Side-chain edits in an antibody Fv modelled against a PhyR protein

The target is the PhyR sigma2 domain-containing protein of Caenispirillum bisanense.

Target sequence: MLDASALRHHLPRLRRHAYLLTGSRMAADCAVAMAVARLPRDPSRRPQAPSLTAVFRELHAATEQLVCPADDGLPPLHVRLLALPAEQRGLVVLVTVEWVSLDEACAVCDVAPHHGPELLAEGRAALEARYRPGRLSRAL

Starting Fv, with each chain numbered sequentially: VH: QVQLQQSGDDLVKPGASVKLSCKASGYTFTDYAMDWIKQRPGQGLEWIGRIIIFSGQIYYNEIFKGKATLTVDISSSTAYIQLSSLSSEDSAVYFCARSNIFLKYMDYWGQGTSVTVSS VL: DIQMTQSPASLSASVGETVTITCRTSGDIDGDLAWYQQKQGKSPQLLVYNADNLADGVPSRFSGSGSVTQYTLKISSLQPEDFGNYYCQHTYQAPPTFGGGTKVEIK

Predicted structure:
């Protein structure tokens, strides 16, 4: 759980995450600002501090609202990441880069949990030439 | 051909710091992550942390927070680990390993750098 | 943290025998398991990833299997170059911990 002070310490991580999703430093900065502005701003009512999941959810929503061209000169892997469908891109980054559980990643991306394993496997396969969708997908 | 060339072995005094390097060649450096692993003499493997090269995101094993600092220099395709406030428990071989950022396995390893902390 | 328990801690076998090394996990890791070989004084080398995928260049006498919390590495027709230490590692979540290792001695 993150109060406002703890959230400030996570801002660099959130900015990097938004940059992965958008390929644009400008879009990433805007998305972080939008996400922070949308979090509950009345702690005096004793609301639970926003979870990391809630913060990522607002961040992903903000990145979907921004229409900015990606920066020039992105690494080839980043270019491939941006070519993924938005749901697959979100699941891949949350699960494989941020080490968020698949269930939490599905909640962030508004993906039905039973669809998560297949979408994640498809995204991984598209990014890695030697990846074989395997046991993870078969559990369905 | 993928190669990870690590810096030479080091003999250091307690309380000092050391910075170890791992130079990558034979692949697109920014397509992978780099992991660091500690092995004390006669003991098993202990994961230190991972840096995602193209984004600079870093993950540490909690027991190495404050001890290890991971960095990269993309222009020279080199990853670094700095170990601070060295004590005898830091005497070990330190490996770098290239890891797949999506499947997370470590397919190529450096030769290791031996750090010996002597009083 | 997910705990990794390897067994046996050591074994001795003759050339040509089949040996099996087991790795048990404290929680379901959904097949996100790798096996490494480390020869004396050398760096580890990847053998298997995702429980049952052979890494490039690894002889077919190596095979991995398992699911949920129990995984195995099988070495068929053991060769002299196969002696050394074997480690499992989960890659399911942070920290991706290693097993304690299995020493395979030839003779």
């Amino acid at each position: 759980m993150l109060d406002a002070s703890a959230l400030r310490h996570h801002l660099p991580r959130l900015r990097r995450h938004a940059y992965l999703l958008t390929g644009s430093r400008m879009a990433a900065d805007c998305a972080v600002a939008m996400a922070v502005a949308r979090l509950p701003r009345d702690p005096s009512r004793r609301p639970q501090a926003p979870s990391l999941t809630a913060v990522f959810r607002e961040l992903h929503a903000a990145t979907e609202q921004l229409v900015c061209p990606a920066d020039d000169g992105l690494p080839p892997l980043h270019v491939r990441l941006l070519a993924l469908p938005a749901e697959q891109r979100g699941l891949v980054v949350l699960v494989t880069v941020e080490w968020v559980s698949l269930d939490e990643a599905c909640a962030v991306c508004d993906v039905a949990p039973h669809h998560g394993p297949e979408l994640l496997a498809e995204g991984r396969a598209a990014l890695e030439a030697r990846y074989r969708p395997g046991r993870l997908s078969r559990a369905l | 051909q993928v190669q990870l060339q690590q810096s030479g072995d080091d003999l250091v005094k307690p309380g000092a710091s050391v910075k170890l390097s791992c130079k990558a060649s034979g692949y697109t450096f920014t397509d992978y992550a780099m992991d660091w692993i500690k092995q004390r003499p006669g003991q098993g493997l202990e994961w230190i942390g991972r840096i995602i090269i193209f984004s600079g995101q870093i993950y540490y094993n909690e027991i190495f927070k404050g001890k290890a600092t991971l960095t990269v220099d993309i222009s020279s395709s080199t990853a670094y680990i700095q170990l601070s406030s060295l004590s005898s428990e830091d005497s070990a071989v330190y490996f770098c390993a290239r890891s797949n950022i999506f499947l997370k396995y470590m397919d190529y390893w450096g030769q290791g750098t031996s750090v010996t902390v002597s009083s | 943290d997910i705990q990794m328990t390897q067994s046996p801690a050591s074994l001795s076998a003759s050339v040509g025998e089949t040996v099996t090394i087991t790795c048990r996990t404290s929680g379901d890791i959904d097949g996100d398991l790798a096996w490494y070989q480390q020869k004396q004084g050398k760096s580890p080398q990847l053998l298997v990833y995702n429980a049952d995928n052979l890494a490039d260049g690894v002889p077919s006498r190596f095979s991995g299997s398992g699911s949920v919390t129990q995984y195995t590495l099988k070495i068929s027709s053991l060769q002299p170059e196969d002696f050394g230490n074997y480690y499992c590692q989960h890659t399911y979540q942070a920290p991706p911990t290693f097993g304690g290792g299995t020493k395979v001695e030839i003779k």

All structures and effects on binding described here are computed predictions, and none has been measured in a laboratory.

The first mutant carries VH D31I in CDR-H1 and is predicted to weaken binding greatly. The aspartate only grazes target P76, L77 and R80, yet with isoleucine the Fv can no longer be placed reliably. Such light contacts do not explain the loss, although an acid may suit the neighbourhood of target R80. The starting design remains the parent.

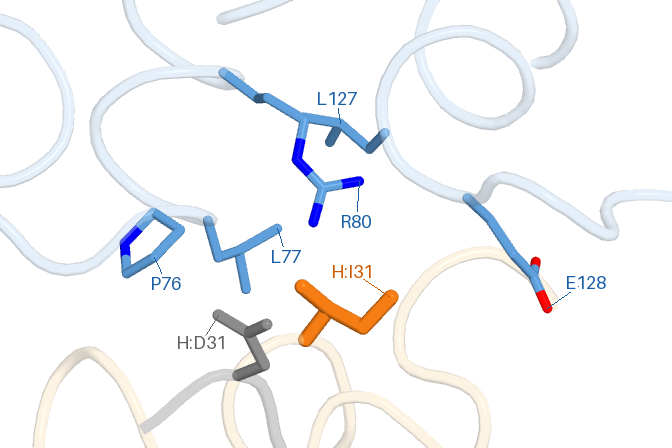
VH D31I near target P76, L77 and R80, with the old side chain in gray, the new one in orange and target residues in blue. In every panel, a dashed line is a polar contact in that particular model; the text goes by what most predictions agree on, which may be fewer bonds.

Pairing VH F54V in CDR-H2 with VH K104R in CDR-H3 gives a mutant that is superior by the score. Valine occupies the same largely hydrophobic patch as phenylalanine, formed by target L20, P75, L77 and H78. The lysine rests against target T96 and W99, whereas arginine keeps the W99 contact and hydrogen bonds to the backbone of V95 and T96, despite the positive target R124 nearby. The pose shifts, and VH I101 reaches target T96. The extra donors of the guanidinium group plausibly contribute, but the edits are not separated here. Both pass into the parent.

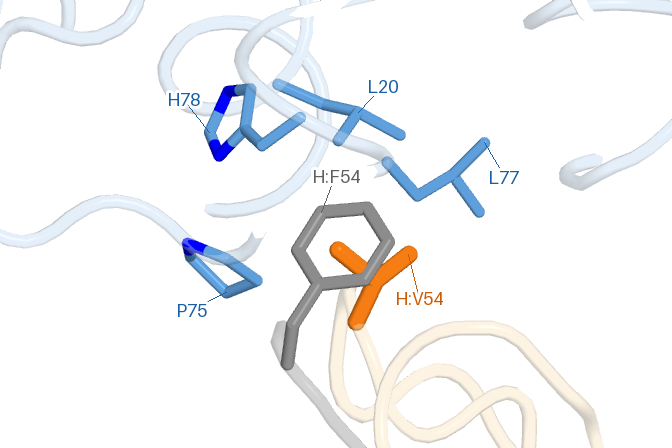
VH F54V among target L20, P75, L77 and H78.

VH I101Q, in CDR-H3, is expected to hurt binding. Isoleucine lies against target L77 and T96, while glutamine merely brushes target R16, T96 and V97. As the Fv shifts, VH T30 and V54 both lose target P75. A nonpolar side chain here seems to help seat the neighbouring loops, and the parent keeps its isoleucine.

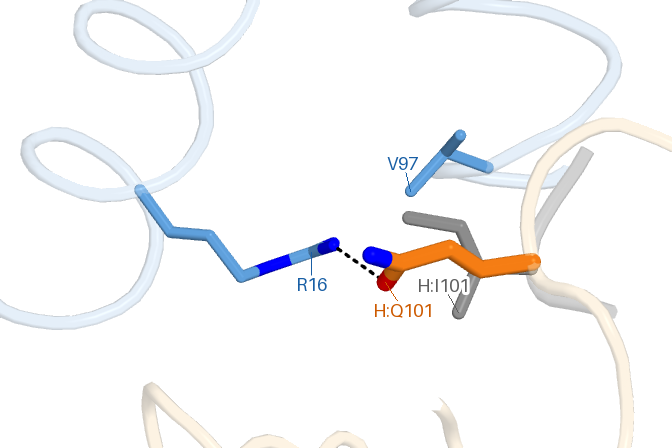
VH I101Q near target R16 and V97, with the old binder superposed on the new pose.

The CDR-L3 edit VL A94V is predicted to strengthen binding. Both side chains contact target W99, but the larger valine probably covers the indole ring more fully. With the accompanying change of pose, VH Y59 exchanges a hydrogen bond to the backbone of target W99 for one to target E98. This mutant becomes the parent.

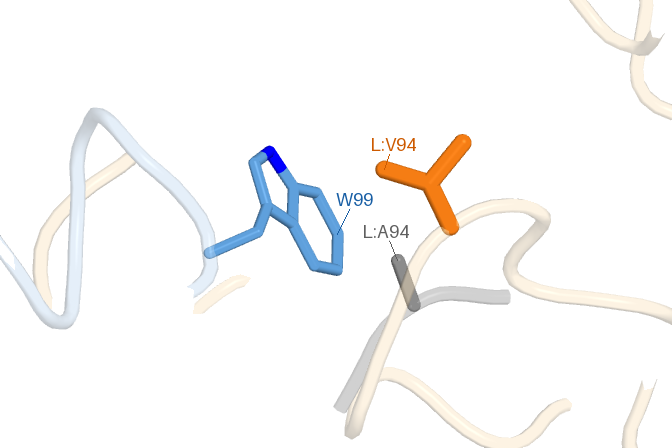
VL A94V beside target W99.

With VH S55A and VH Q57R together in CDR-H2, the next mutant is superior by the score. VH position 55 moves its contact from target L20 to V97. The glutamine's hydrogen bond to target R16 gives way to an arginine that lies along target V97 and forms a salt bridge with E98. The backbone of VL Y92 also gains a hydrogen bond to target W99. Charge pairing and nonpolar contact appear to outweigh the arginine's closeness to the positive target R13, though neither edit can be credited alone. Both are carried forward.

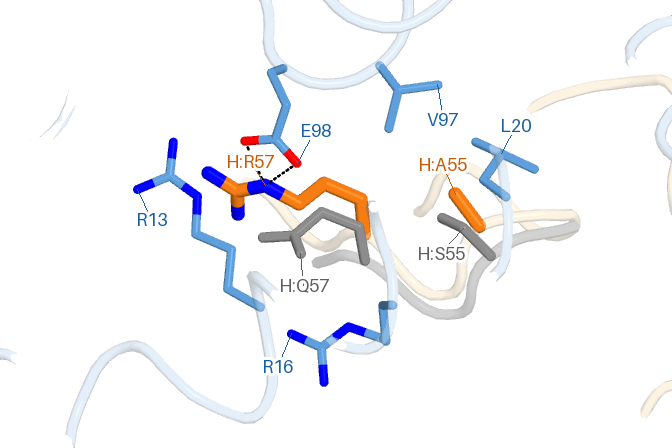
VH S55A and Q57R with target R13, R16, L20, V97 and E98.

For VH N100A in CDR-H3, the prediction is much weaker binding. Asparagine and alanine alike scarcely reach target E128, so direct contacts do not account for the result. The pose changes, however, drawing VH A55 and R57 off target V97 and bringing VH F102 onto target L77 and V92. The asparagine may support the shape of its loop, and it stays in the parent.

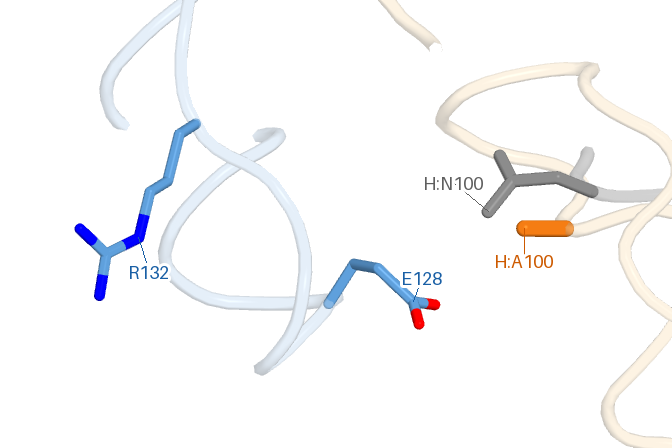
VH N100A near target E128 and R132.

A mutant combining VH Y59R in CDR-H2 with VL Y92L in CDR-L3 is far inferior by the score. VH Y59 hydrogen bonds to the backbone of target V97 and E98; arginine keeps the E98 bond and the packing against target W99 but loses V97. The leucine lacks the backbone hydrogen bond that VL Y92 makes to target W99, and in the shifted pose a salt bridge between VH D31 and target R80 breaks. Either tyrosine could be the important one, and both are retained.

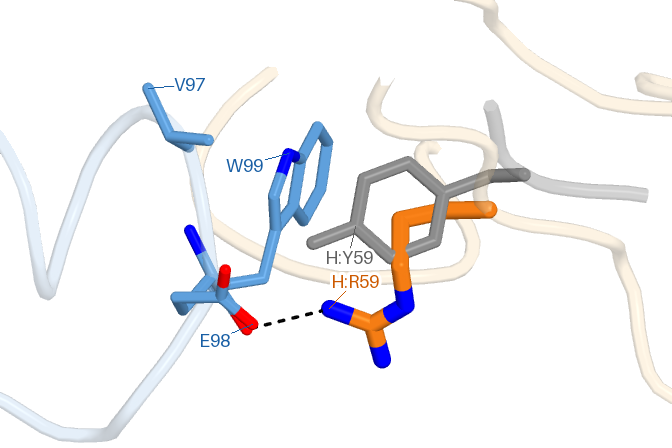
VH Y59R beside target V97, E98 and W99.

When VH Y59R is instead paired with VH D31Y, the edits are expected to hurt binding severely. They remove the acid that pairs with target R80 and the tyrosine that bonds to the backbone of target V97 and E98. No dependable pose emerges, so new contacts cannot be assigned, and the parent stands.

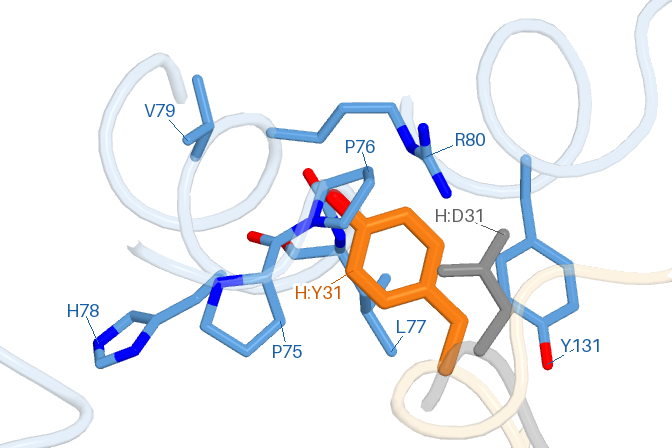
VH D31Y, superposed on the parent's pose, near target P75, P76, L77 and R80.

At the same positions, VH D31E with VH Y59F is predicted to weaken binding sharply. Glutamate keeps the charge but loses the salt bridge to target R80, settling against target P75 and L77 and bonding to the L77 backbone. Phenylalanine contacts target E98 and W99 but lacks the hydroxyl, and the backbone hydrogen bonds disappear. The length of the acid, the hydroxyl or both seem to matter, which illustrates how chemically similar residues can differ at an interface. Neither edit is kept.

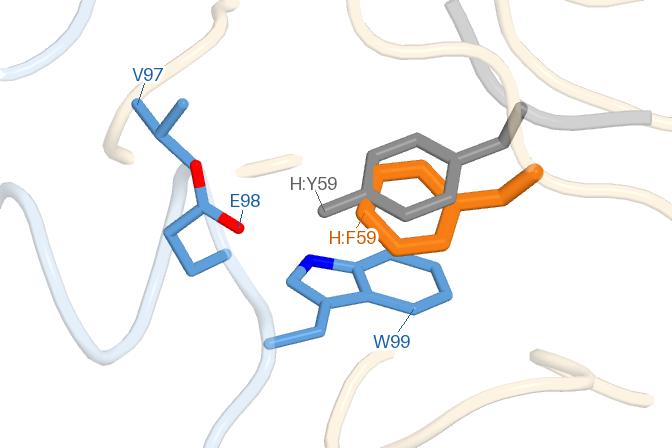
VH Y59F beside target V97, E98 and W99.

Within CDR-H3, VH N100W and VH R104F produce a mutant that is greatly inferior by the score and is set aside. Its placement on the target is uncertain. A phenylalanine side chain cannot donate the arginine's hydrogen bonds to the backbone of target V95 and T96, and tryptophan may disturb the loop where asparagine only skims target E128.

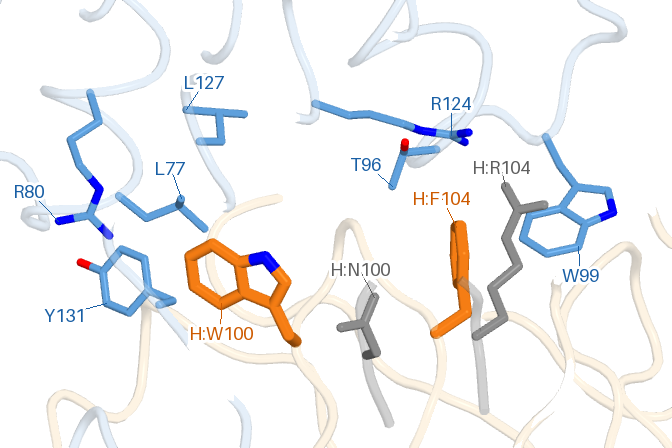
VH N100W and R104F with target L77, T96, W99, R124 and L127.

VH R57S together with VH R104L is expected to hurt binding considerably. Serine hydrogen bonds to target E98 but gives up the salt bridge and the contact with target V97. Leucine loses the bonds to the backbone of target V95 and T96 and hardly reaches W99. The pose shifts, and VH I101 leaves target T96. The shorter, neutral side chains probably cannot span the same gaps, so the parent retains both arginines.

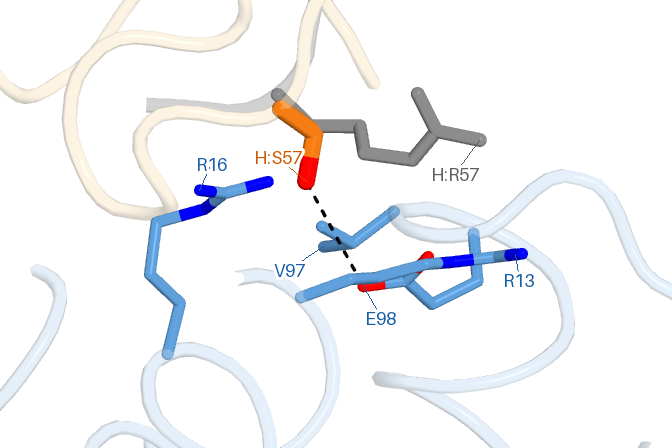
VH R57S near target R13, R16, V97 and E98.

The mutant bearing VH N100A and the CDR-L2 edit VL N53T is far inferior by the score. VL position 53 has no persistent target contact with either side chain, and alanine loses only a marginal approach to target E128. The Fv again shifts, parting VH A55 from target V97 and VH I101 from target T96. Since VH N100A alone carries a large predicted cost, it could account for this result. The parent is unchanged.

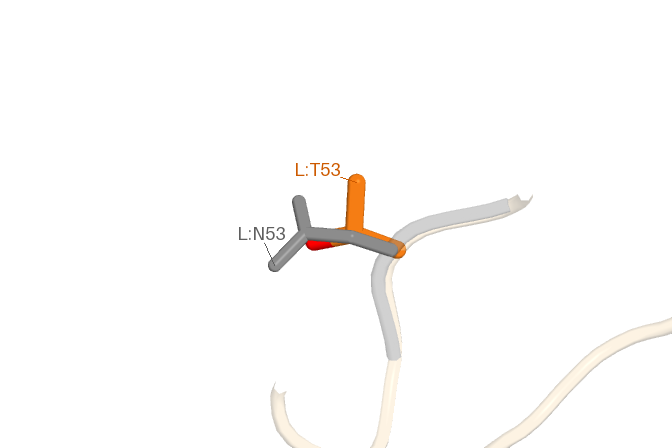
VL N53T, with the old binder superposed on the new pose and no target residue close enough to draw.

VH L103Q, in CDR-H3, is predicted to leave binding about the same. Leucine has no lasting contact with the target, and glutamine only brushes target E128, which suggests a peripheral position that tolerates a polar residue. The edit is not adopted.

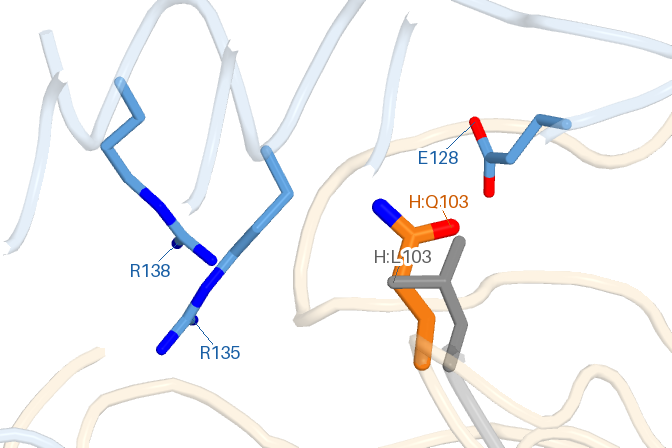
VH L103Q near target E128, R135 and R138.

Combining VH T30I in CDR-H1 with VL Y92L is predicted to weaken binding greatly. In the parent, the threonine rests on target P75 and the tyrosine's backbone bonds to target W99. The mutant yields no trustworthy pose and is discarded. Both mutants containing VL Y92L fare badly, but each carries a second edit, so its own effect remains unresolved.

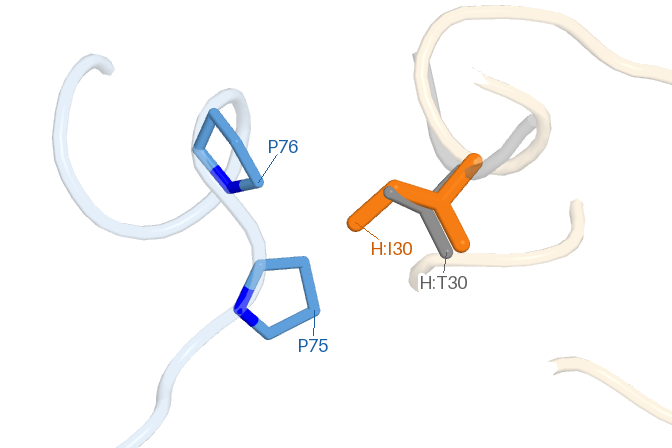
VH T30I, superposed on the parent's pose, beside target P75 and P76.

The reversion VH V54F, joined by VH F102I in CDR-H3, is roughly equivalent by the score. VH position 54 still meets target L20, P75, L77 and H78, while isoleucine keeps target R124 and L127 and trades T96 for E128. The salt bridge from VH D31 to target R80 is lost, perhaps offset by new packing on target L20 and L77. Both positions appear to accept hydrophobic residues of different sizes, at least in combination. The parent is retained.

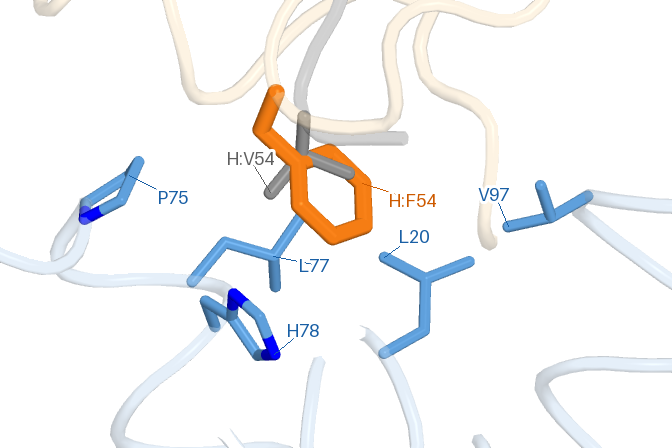
VH V54F among target L20, P75, L77, H78 and V97.

The best design overall thus carries VH F54V, S55A, Q57R and K104R with VL A94V. It is far superior to the starting Fv by the score, and its interface is predicted with confidence.

Final sequence: VH: QVQLQQSGDDLVKPGASVKLSCKASGYTFTDYAMDWIKQRPGQGLEWIGRIIIVAGRIYYNEIFKGKATLTVDISSSTAYIQLSSLSSEDSAVYFCARSNIFLRYMDYWGQGTSVTVSS VL: DIQMTQSPASLSASVGETVTITCRTSGDIDGDLAWYQQKQGKSPQLLVYNADNLADGVPSRFSGSGSVTQYTLKISSLQPEDFGNYYCQHTYQVPPTFGGGTKVEIK

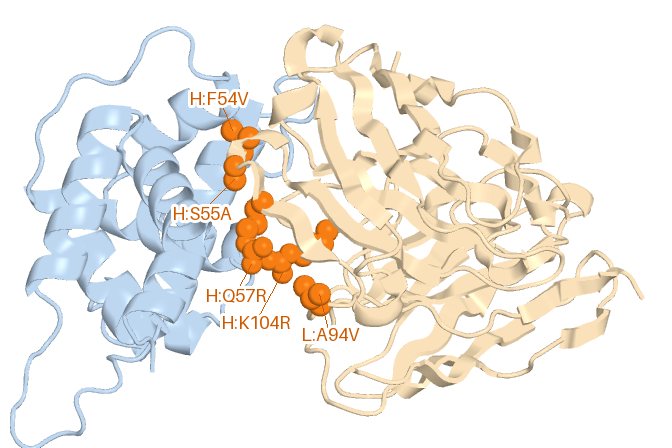
The whole final complex, with the target in pale blue, the binder in pale orange and side chains that differ from the start as orange spheres.

Against this target, the predictions favor a binder that engages both the backbone and the side chains of target V95 to W99. Arginine at VH 104 and tyrosine at VH 59 supply hydrogen bonds to that backbone, and arginine at VH 57 pairs with target E98. VH I52 and a small residue at VH 55 cover target V97. Valine at VL 94 joins VL P96 and VH R50 around target W99, which also bonds to the backbone of VL Y92.

Beyond this stretch, the predictions favor hydrophobic side chains at VH 54 for the patch around target L20 and L77, at VH 101 for target T96, and at VH 102 for target L127. They also favor aspartate at VH 31, facing target R80, and asparagine at VH 100 despite its slight contact, while VH 103 accepts leucine or glutamine. They disfavor isoleucine at VH 31, alanine at VH 100 and glutamine at VH 101. On the less direct evidence of paired edits, they also argue against replacing VH T30, R57, Y59, R104 or VL Y92.